A nanobody against the nickel metallochaperone HypA

This site on HypA, a hydrogenase maturation protein from Pseudomonadota, posed a mixed chemical problem. Methionine and leucine offered some nonpolar surface, but they lay among charged side chains and loops with exposed backbone. A binder had to cover the greasy part while supplying partners for the polar groups it buried.

Target sequence: MHEQHLMQDVMRQIESVASREQAGEILRVRVWLGALSHFSAASFTEHFRRLAAGSCMQNASLELTKSEDIHHPDAQGVIIESIDVSPPVAGREDTKMTCSRSREC

Starting nanobody: QVQLQESGGGLVQAGGSLRLSCAASGIDVSSYASAWYRQTPGKQRERIAIIGKFGGTAYVDSVKGRFTISRDDAKNTMYLQMNSLIPEDTAVYYCNLYRYDDDDDEDFWGRGTQVTVSS

Modelled complex:
């Protein structure tokens, strides 16, 4: 499986959770990395941080576990173990939204 | 300069369908979360559908299964397919592009397009 496609799928899944929970940001993501996956903890972190820039995941803490079990049924992939999100927000009516709208005017 | 232009609104019979489009210029929609909001007079604007930078979607319960948000990065355009419309869907619909920034979030809005669903 191509490394970029797997990473994009992970990011998309995290986004969907944040959107469903109406969270302002992702606080923590825990990911299990299969022994035969193409990711080390370092390489996953590098890709995650690059892609997370400018998103709800930008400041998320990342907790990774790299498996050594080549016989695990999911050894070739990754598993999102948990996602911690900020409390729900009632839309984006804060000062930052007002600033952006004023600039458009 | 960023410009968002909605189209596809209008008058439709209950049970009908409409497809709203939001064409962007001066900005690359693929770098943003794309959303549709709607507003009726005297009420707050409500986010009804969102598609994130990576394609993750969410909908409010009142439109789930009837509305579909999508994005065509090559055309720099987002869409809202609206099926099985009911009179309660009557509102001004706005497209929105949003991107988080530690200092000053980027938040762009269209002018809105009226959708009217007759019974």
């Amino acid at each position: 499986m191509h490394e970029q496609h797997l990473m994009q799928d992970v990011m998309r899944q995290i986004e969907s959770v944040a959107s469903r929970e109406q969270a302002g940001e992702i606080l923590r993501v825990r990911v299990w990395l299969g022994a035969l996956s193409h990711f080390s903890a370092a390489s996953f972190t590098e890709h995650f941080r690059r892609l997370a820039a400018g998103s709800c995941m930008q400041n998320a803490s990342l907790e990774l576990t790299k498996s050594e079990d080549i016989h695990h049924p999911d050894a070739q992939g990754v598993i999102i173990e948990s996602i911690d999100v900020s409390p729900p927000v009632a839309g984006r009516e804060d000062t930052k939204m007002t600033c952006s709208r004023s600039r458009e005017c | 300069q960023v410009q968002l232009q909605e189209s596809g609104g209008g008058l439709v019979q209950a049970g009908g369908s409409l497809r709203l489009s939001c064409a962007a210029s001066g900005i690359d929609v693929s770098s943003y979360a794309s959303a549709w909001y709607r507003q009726t007079p005297g009420k707050q604007r409500e986010r009804i559908a969102i598609i994130g930078k990576f394609g993750g979607t969410a909908y409010v319960d009142s439109v789930k299964g009837r509305f579909t948000i999508s994005r065509d990065d090559a055309k720099n355009t987002m869409y809202l397919q609206m099926n099985s419309l009911i009179p309660e869907d009557t509102a001004v619909y706005y497209c929105n592009l949003y991107r988080y920034d530690d200092d000053d979030d980027e938040d762009f809005w269209g002018r809105g397009t009226q959708v009217t669903v007759s019974s």

All structures and outcomes here came from computation, not experiment. Numbering is sequential along each chain rather than by an antibody scheme. Every swap was in the binder, and the starting design served as the first lead.

Candidate 1. A58P, Y98F and F108I were evaluated together, and the predicted effect on binding was unfavorable. In CDR2, A58 had rested on target S19 and R20. In CDR3, Y98 had lain against target R92, while F108 had no stable partner. The candidate could not be placed reliably, leaving the cause unclear.

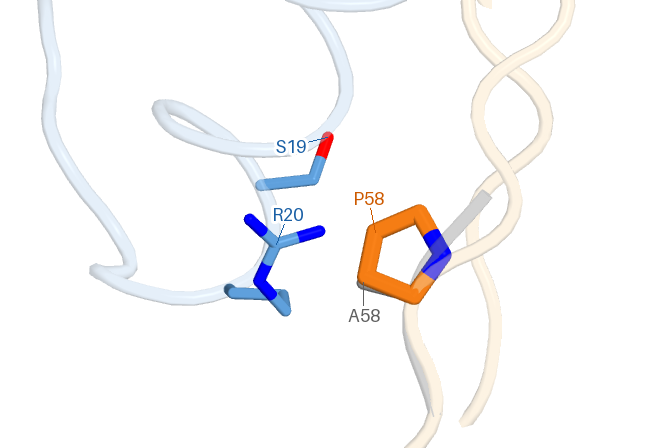
A58P, overlaid on the earlier pose near target S19 and R20, with the old side chain gray, the new one orange and target residues blue. The close-ups each come from a single predicted structure, whose polar contacts are dashed; the text goes by what most predictions agree on, which may be fewer bonds.

Candidate 2. The predicted binding verdict for G56A, Y98R and D105P was greatly improved, making this the current lead. In CDR2, A56 kept glycine's backbone hydrogen bond to target E15 and added packing against E15 and S16. R98 left target R92 and grazed G54, while P105 gave up the aspartate's contact with target K96. The binder shifted, bringing its Y32 onto target G54 and its K53 to target S55 and the L51 backbone. No swap could yet be credited alone.

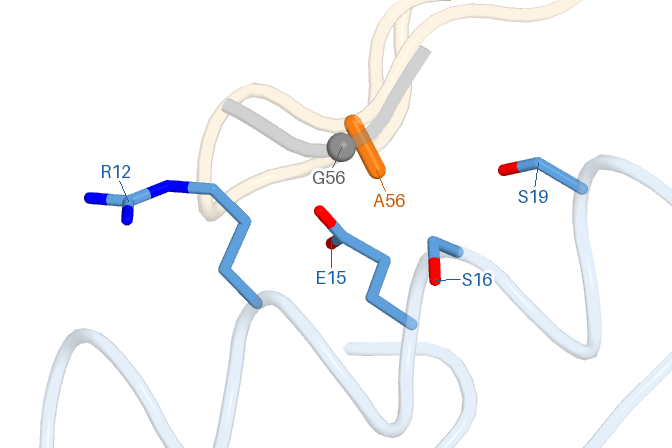
G56A beside target R12, E15, S16 and S19.

Candidate 3. The variant with S31T, I50K and A56L was modelled as highly detrimental. S31 in CDR1 had brushed target A53 and G54, and I50 in CDR2 had brushed target S19. No trustworthy pose emerged. Leucine may have been too bulky for alanine's place against the helix.

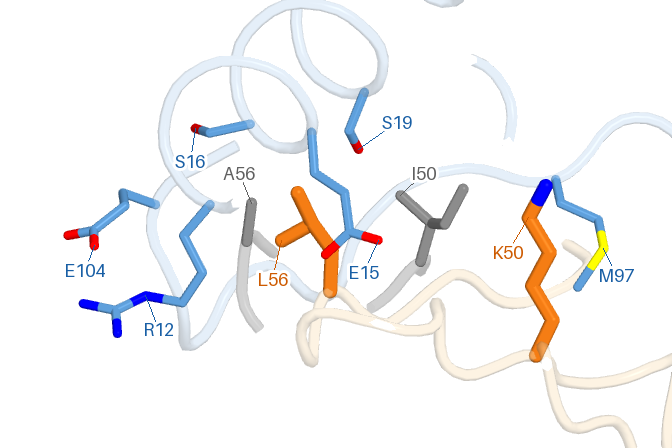
A56L and I50K with target R12, E15, S16 and S19.

Candidate 4. With A58D and D103N included, the binder was predicted to outbind the current lead, and it took over. D58 reached target R20 as well as S19, whereas the lead's alanine met only S19. A carboxylate near arginine plausibly helped, although no salt bridge appeared and the swaps were not separated. In CDR3, N103 skimmed target N59 as aspartate had.

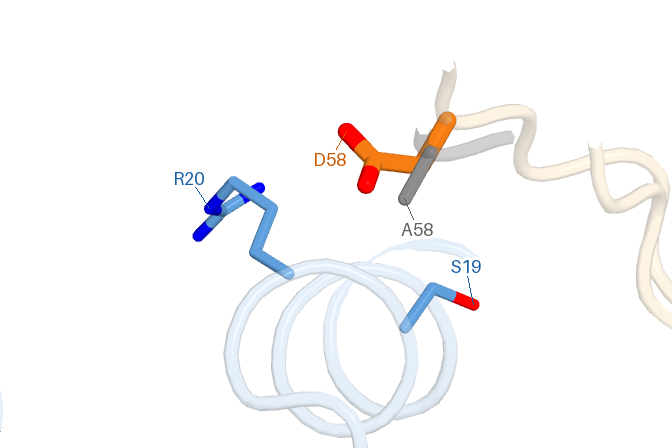
A58D beside target S19 and R20.

Candidate 5. Once A33N was made, the predicted interaction was severely undermined. This CDR1 alanine had made no lasting target contact, and asparagine only grazed target E15. The binder moved, losing the Y32 contact with target G54 and the hydrogen bonds from framework R47 and CDR2 K53 to the target's S19 and L51 backbones. The larger side chain probably disturbed how the loops sat.

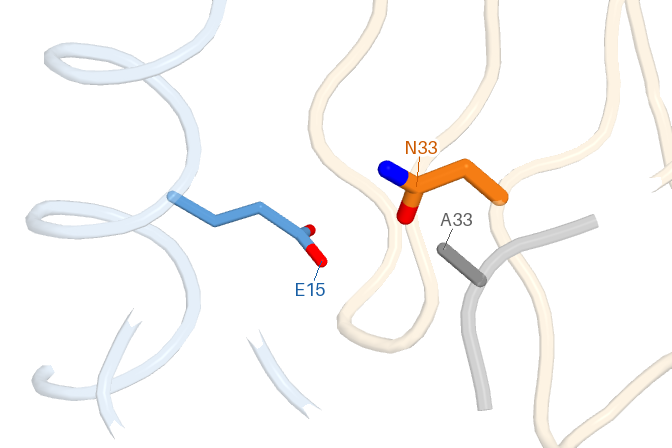
A33N near target E15.

Candidate 6. Evaluation of S31T, D58N and R98V gave a strongly unfavorable binding prediction. T31 still brushed target G54, and N58 still lay on target S19 and R20, without the charge. V98 lost arginine's light contacts with target G54 and V89. In the shifted pose, binder D102 gained a hydrogen bond to target N59, but binder Y32 and Y100 stopped packing on target G54.

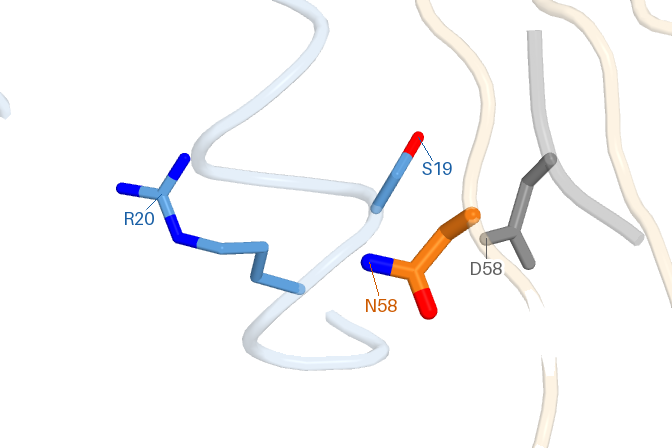
D58N beside target S19 and R20.

Candidate 7. For A56K, D58E and D102N, the computed binding verdict was much worsened. The first two lengthened side chains lying against the target helix, and the third neutralized a CDR3 residue near target Q58 and N59. Crowding was possible, but there was no dependable pose to confirm it.

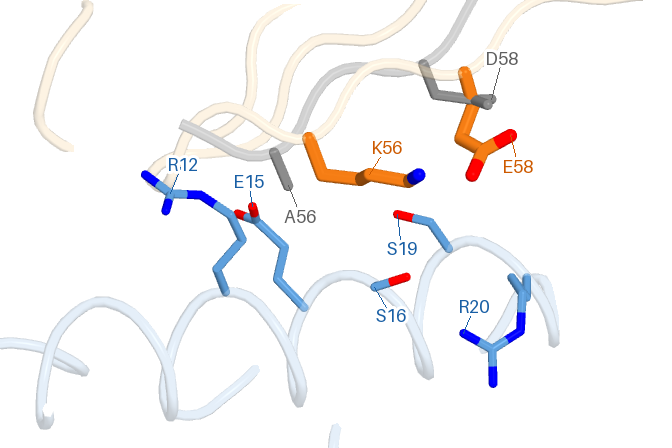
A56K and D58E with target E15, S16, S19 and R20.

Candidate 8. The D102N variant was predicted to be sharply detrimental. Aspartate had only skimmed target Q58 and N59. The new residue's backbone hydrogen-bonded to N59, as did binder N103, but binder D101 lost its own bond there and binder K53 left target S55. New hydrogen bonds did not ensure a gain, and the missing charge may have mattered.

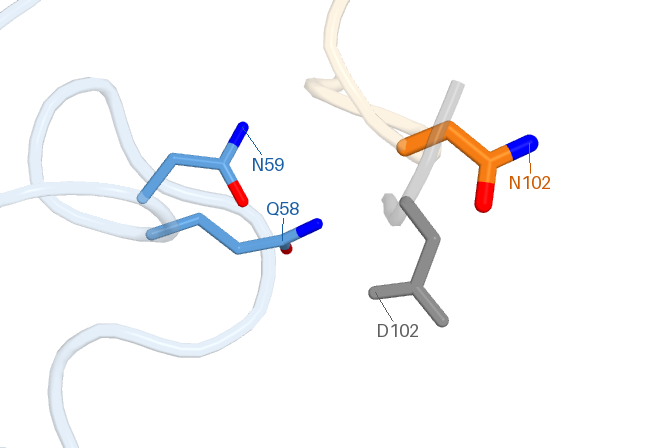
D102N beside target Q58 and N59.

Candidate 9. With A56G included, the binder was expected to fall far short of the current lead. The backbone bond to target E15 survived, but the packing on E15 and S16 vanished. Binder T57 gained a backbone bond to target S16, yet the Y32 and K53 contacts acquired in candidate 2 were lost as the pose moved. This reversal isolated alanine's contribution and suggested that its methyl group helped seat the binder.

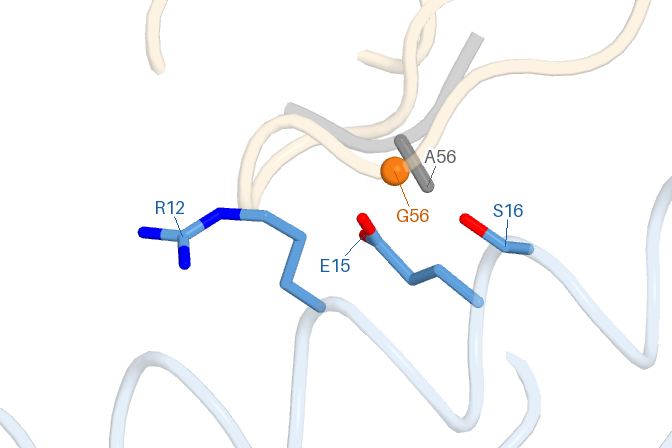
A56G beside target R12, E15 and S16.

Candidate 10. Once K53F, F54Y and Y100E were made, the modelled interaction was badly weakened. K53 had hydrogen-bonded to target E15, L51 and A53. Its CDR2 neighbor F54 had covered target M11, R12, E15, L51 and M57, and Y100 in CDR3 had spread across the target loops around G24 and G54. No credible pose remained, and the loss could not be assigned among these well-connected positions.

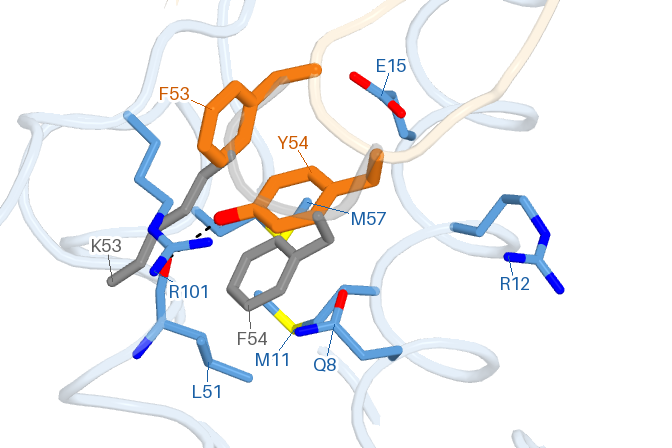
F54Y and K53F with target M11, R12, E15, L51 and M57.

Candidate 11. S31Y was evaluated alone, and the predicted effect was very unfavorable. Tyrosine found no steady partner where serine had brushed target A53 and G54. The binder shifted, its Y32 left target G54, and its Y100 traded a hydrogen bond to the target's G24 backbone for one to E25. The ring apparently disrupted the fit indirectly.

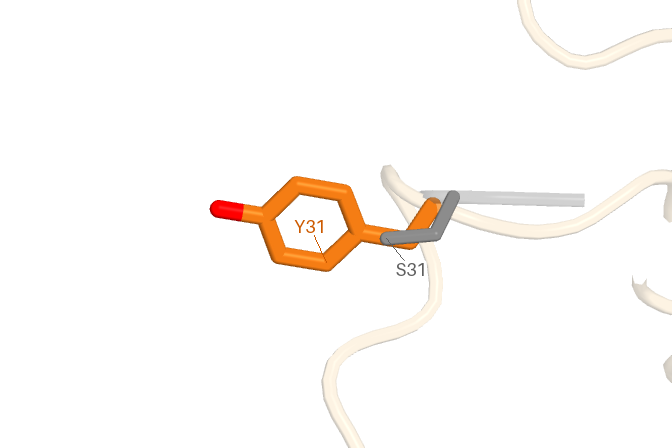
S31Y, with no target residue close enough to be drawn.

Candidate 12. The predicted binding verdict for G52L was far worse. Glycine had sat just within reach of target E15, and the leucine variant yielded no reliable placement. A bulky side chain may have distorted the CDR2 turn that followed.

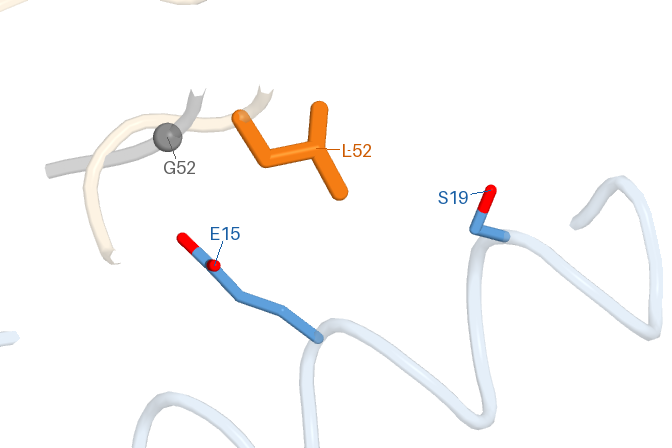
G52L near target E15 and S19.

Candidate 13. The variant carrying D58G and R98E was computed to be strongly detrimental. G58 lost target R20 and only brushed S19, while E98 reversed a charge and kept just a faint contact with target G54. Binder I50 settled onto target S19, but binder R47 lost its hydrogen bond there and moved against target V89. Either swap could have been responsible.

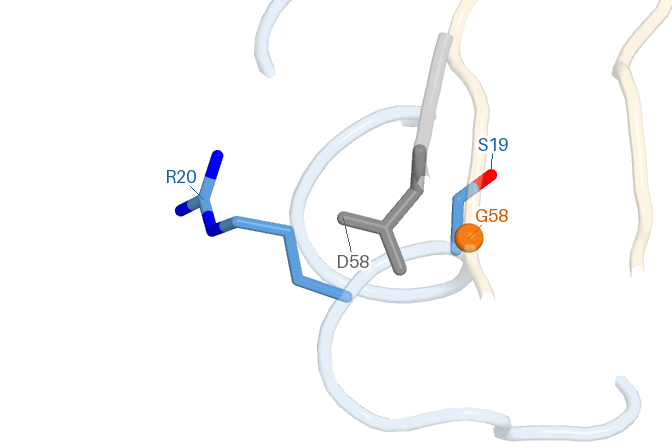
D58G beside target S19 and R20.

Candidate 14. With S31Y, G52L and D58N included, the binder was predicted to trail the current lead badly. Y31 again found no partner, L52 packed on target E15, and N58 hydrogen-bonded to target S19 but left R20. Leucine could therefore fit, though in a shifted pose lacking the Y32 contact with target G54 and the R47 bond to target S19.

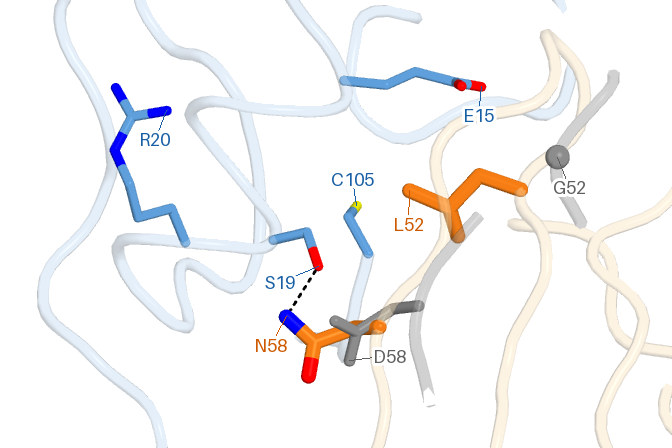
D58N and G52L with target E15, S19 and R20.

Candidate 15. Once D104G was made, the predicted interaction was strengthened, and this became the current lead. The CDR3 aspartate had lacked a steady partner, whereas glycine's backbone hydrogen-bonded to target R92. Binder D101 formed a salt bridge with R92, and binder R98 and D102 bonded to the target's V89 backbone and Q58, respectively, although binder K53 left target S55. Glycine's flexibility, or reduced repulsion within this acidic loop, probably let CDR3 settle.

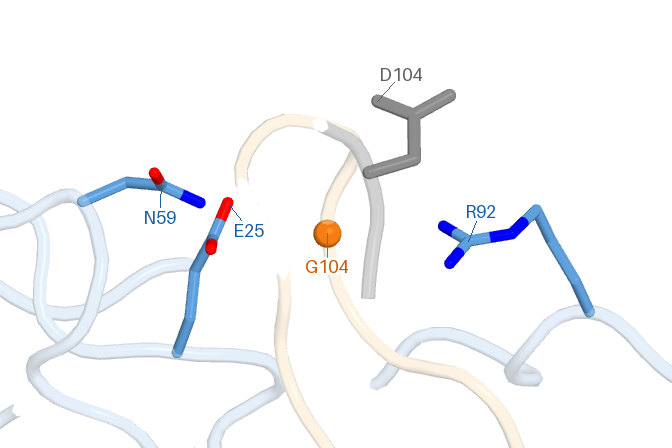
D104G with target E25, N59 and R92.

Candidate 16. Y32N, G52S and G55I were evaluated together, and the binding prediction was deeply unfavorable. N32 lost target G54. S52 gained a hydrogen bond to target E15, but I55 lost the backbone bond glycine had made there, and binder A56 came away from target E15 and S16. The shifted CDR2 seemingly gave up more than it gained.

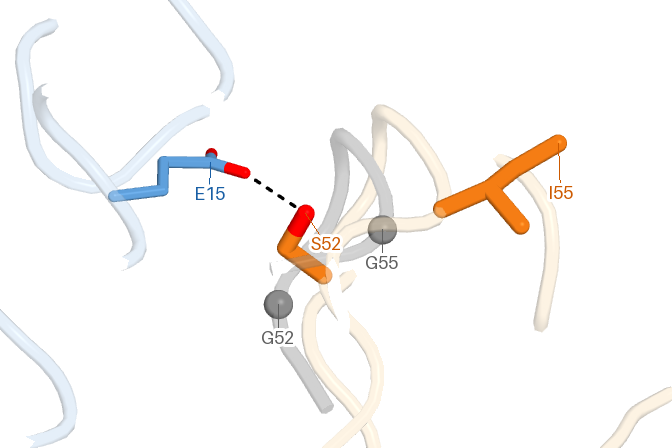
G55I and G52S near target E15.

Candidate 15 was the best overall, with predicted binding far better than that of the start. It carried G56A, A58D, Y98R, D103N, D104G and D105P.

Final sequence: QVQLQESGGGLVQAGGSLRLSCAASGIDVSSYASAWYRQTPGKQRERIAIIGKFGATDYVDSVKGRFTISRDDAKNTMYLQMNSLIPEDTAVYYCNLRRYDDNGPEDFWGRGTQVTVSS

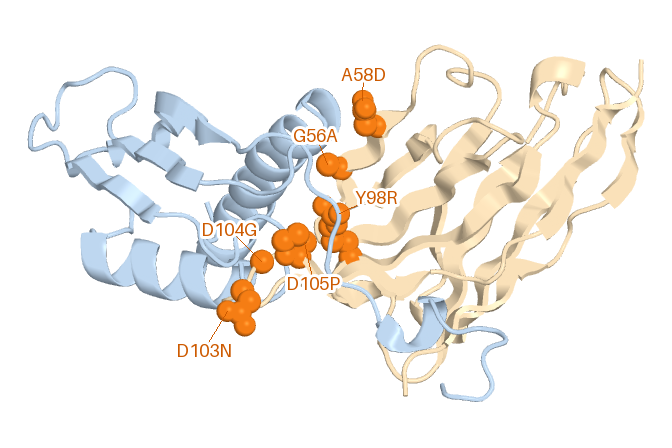
The whole final complex, with the target pale blue, the binder pale orange and side chains changed from the start as orange spheres.

The predictions favored a CDR2 whose backbone, from K53 to A56, hydrogen-bonded to target E15, with F54 covering the M11, L51 and M57 patch. Position 56 did best with alanine's small methyl group. Aspartate at 58, near target R20, was favored on less direct evidence. Binder Y32 on target G54 and binder R47 at target S19 accompanied the best poses.

In CDR3, the favored arrangement had aromatic Y100 across the target loops, acidic D101 and D102 facing target R92 and Q58, and flexible G104. This came with backbone bonds from binder residues 103 to 105 and 107 to target R92. The models argued against added bulk at binder positions 31, 33 and 52, removing the methyl at 56, and neutralizing D102. Larger residues at 55 and 56 also looked risky, though they were tried only alongside other swaps.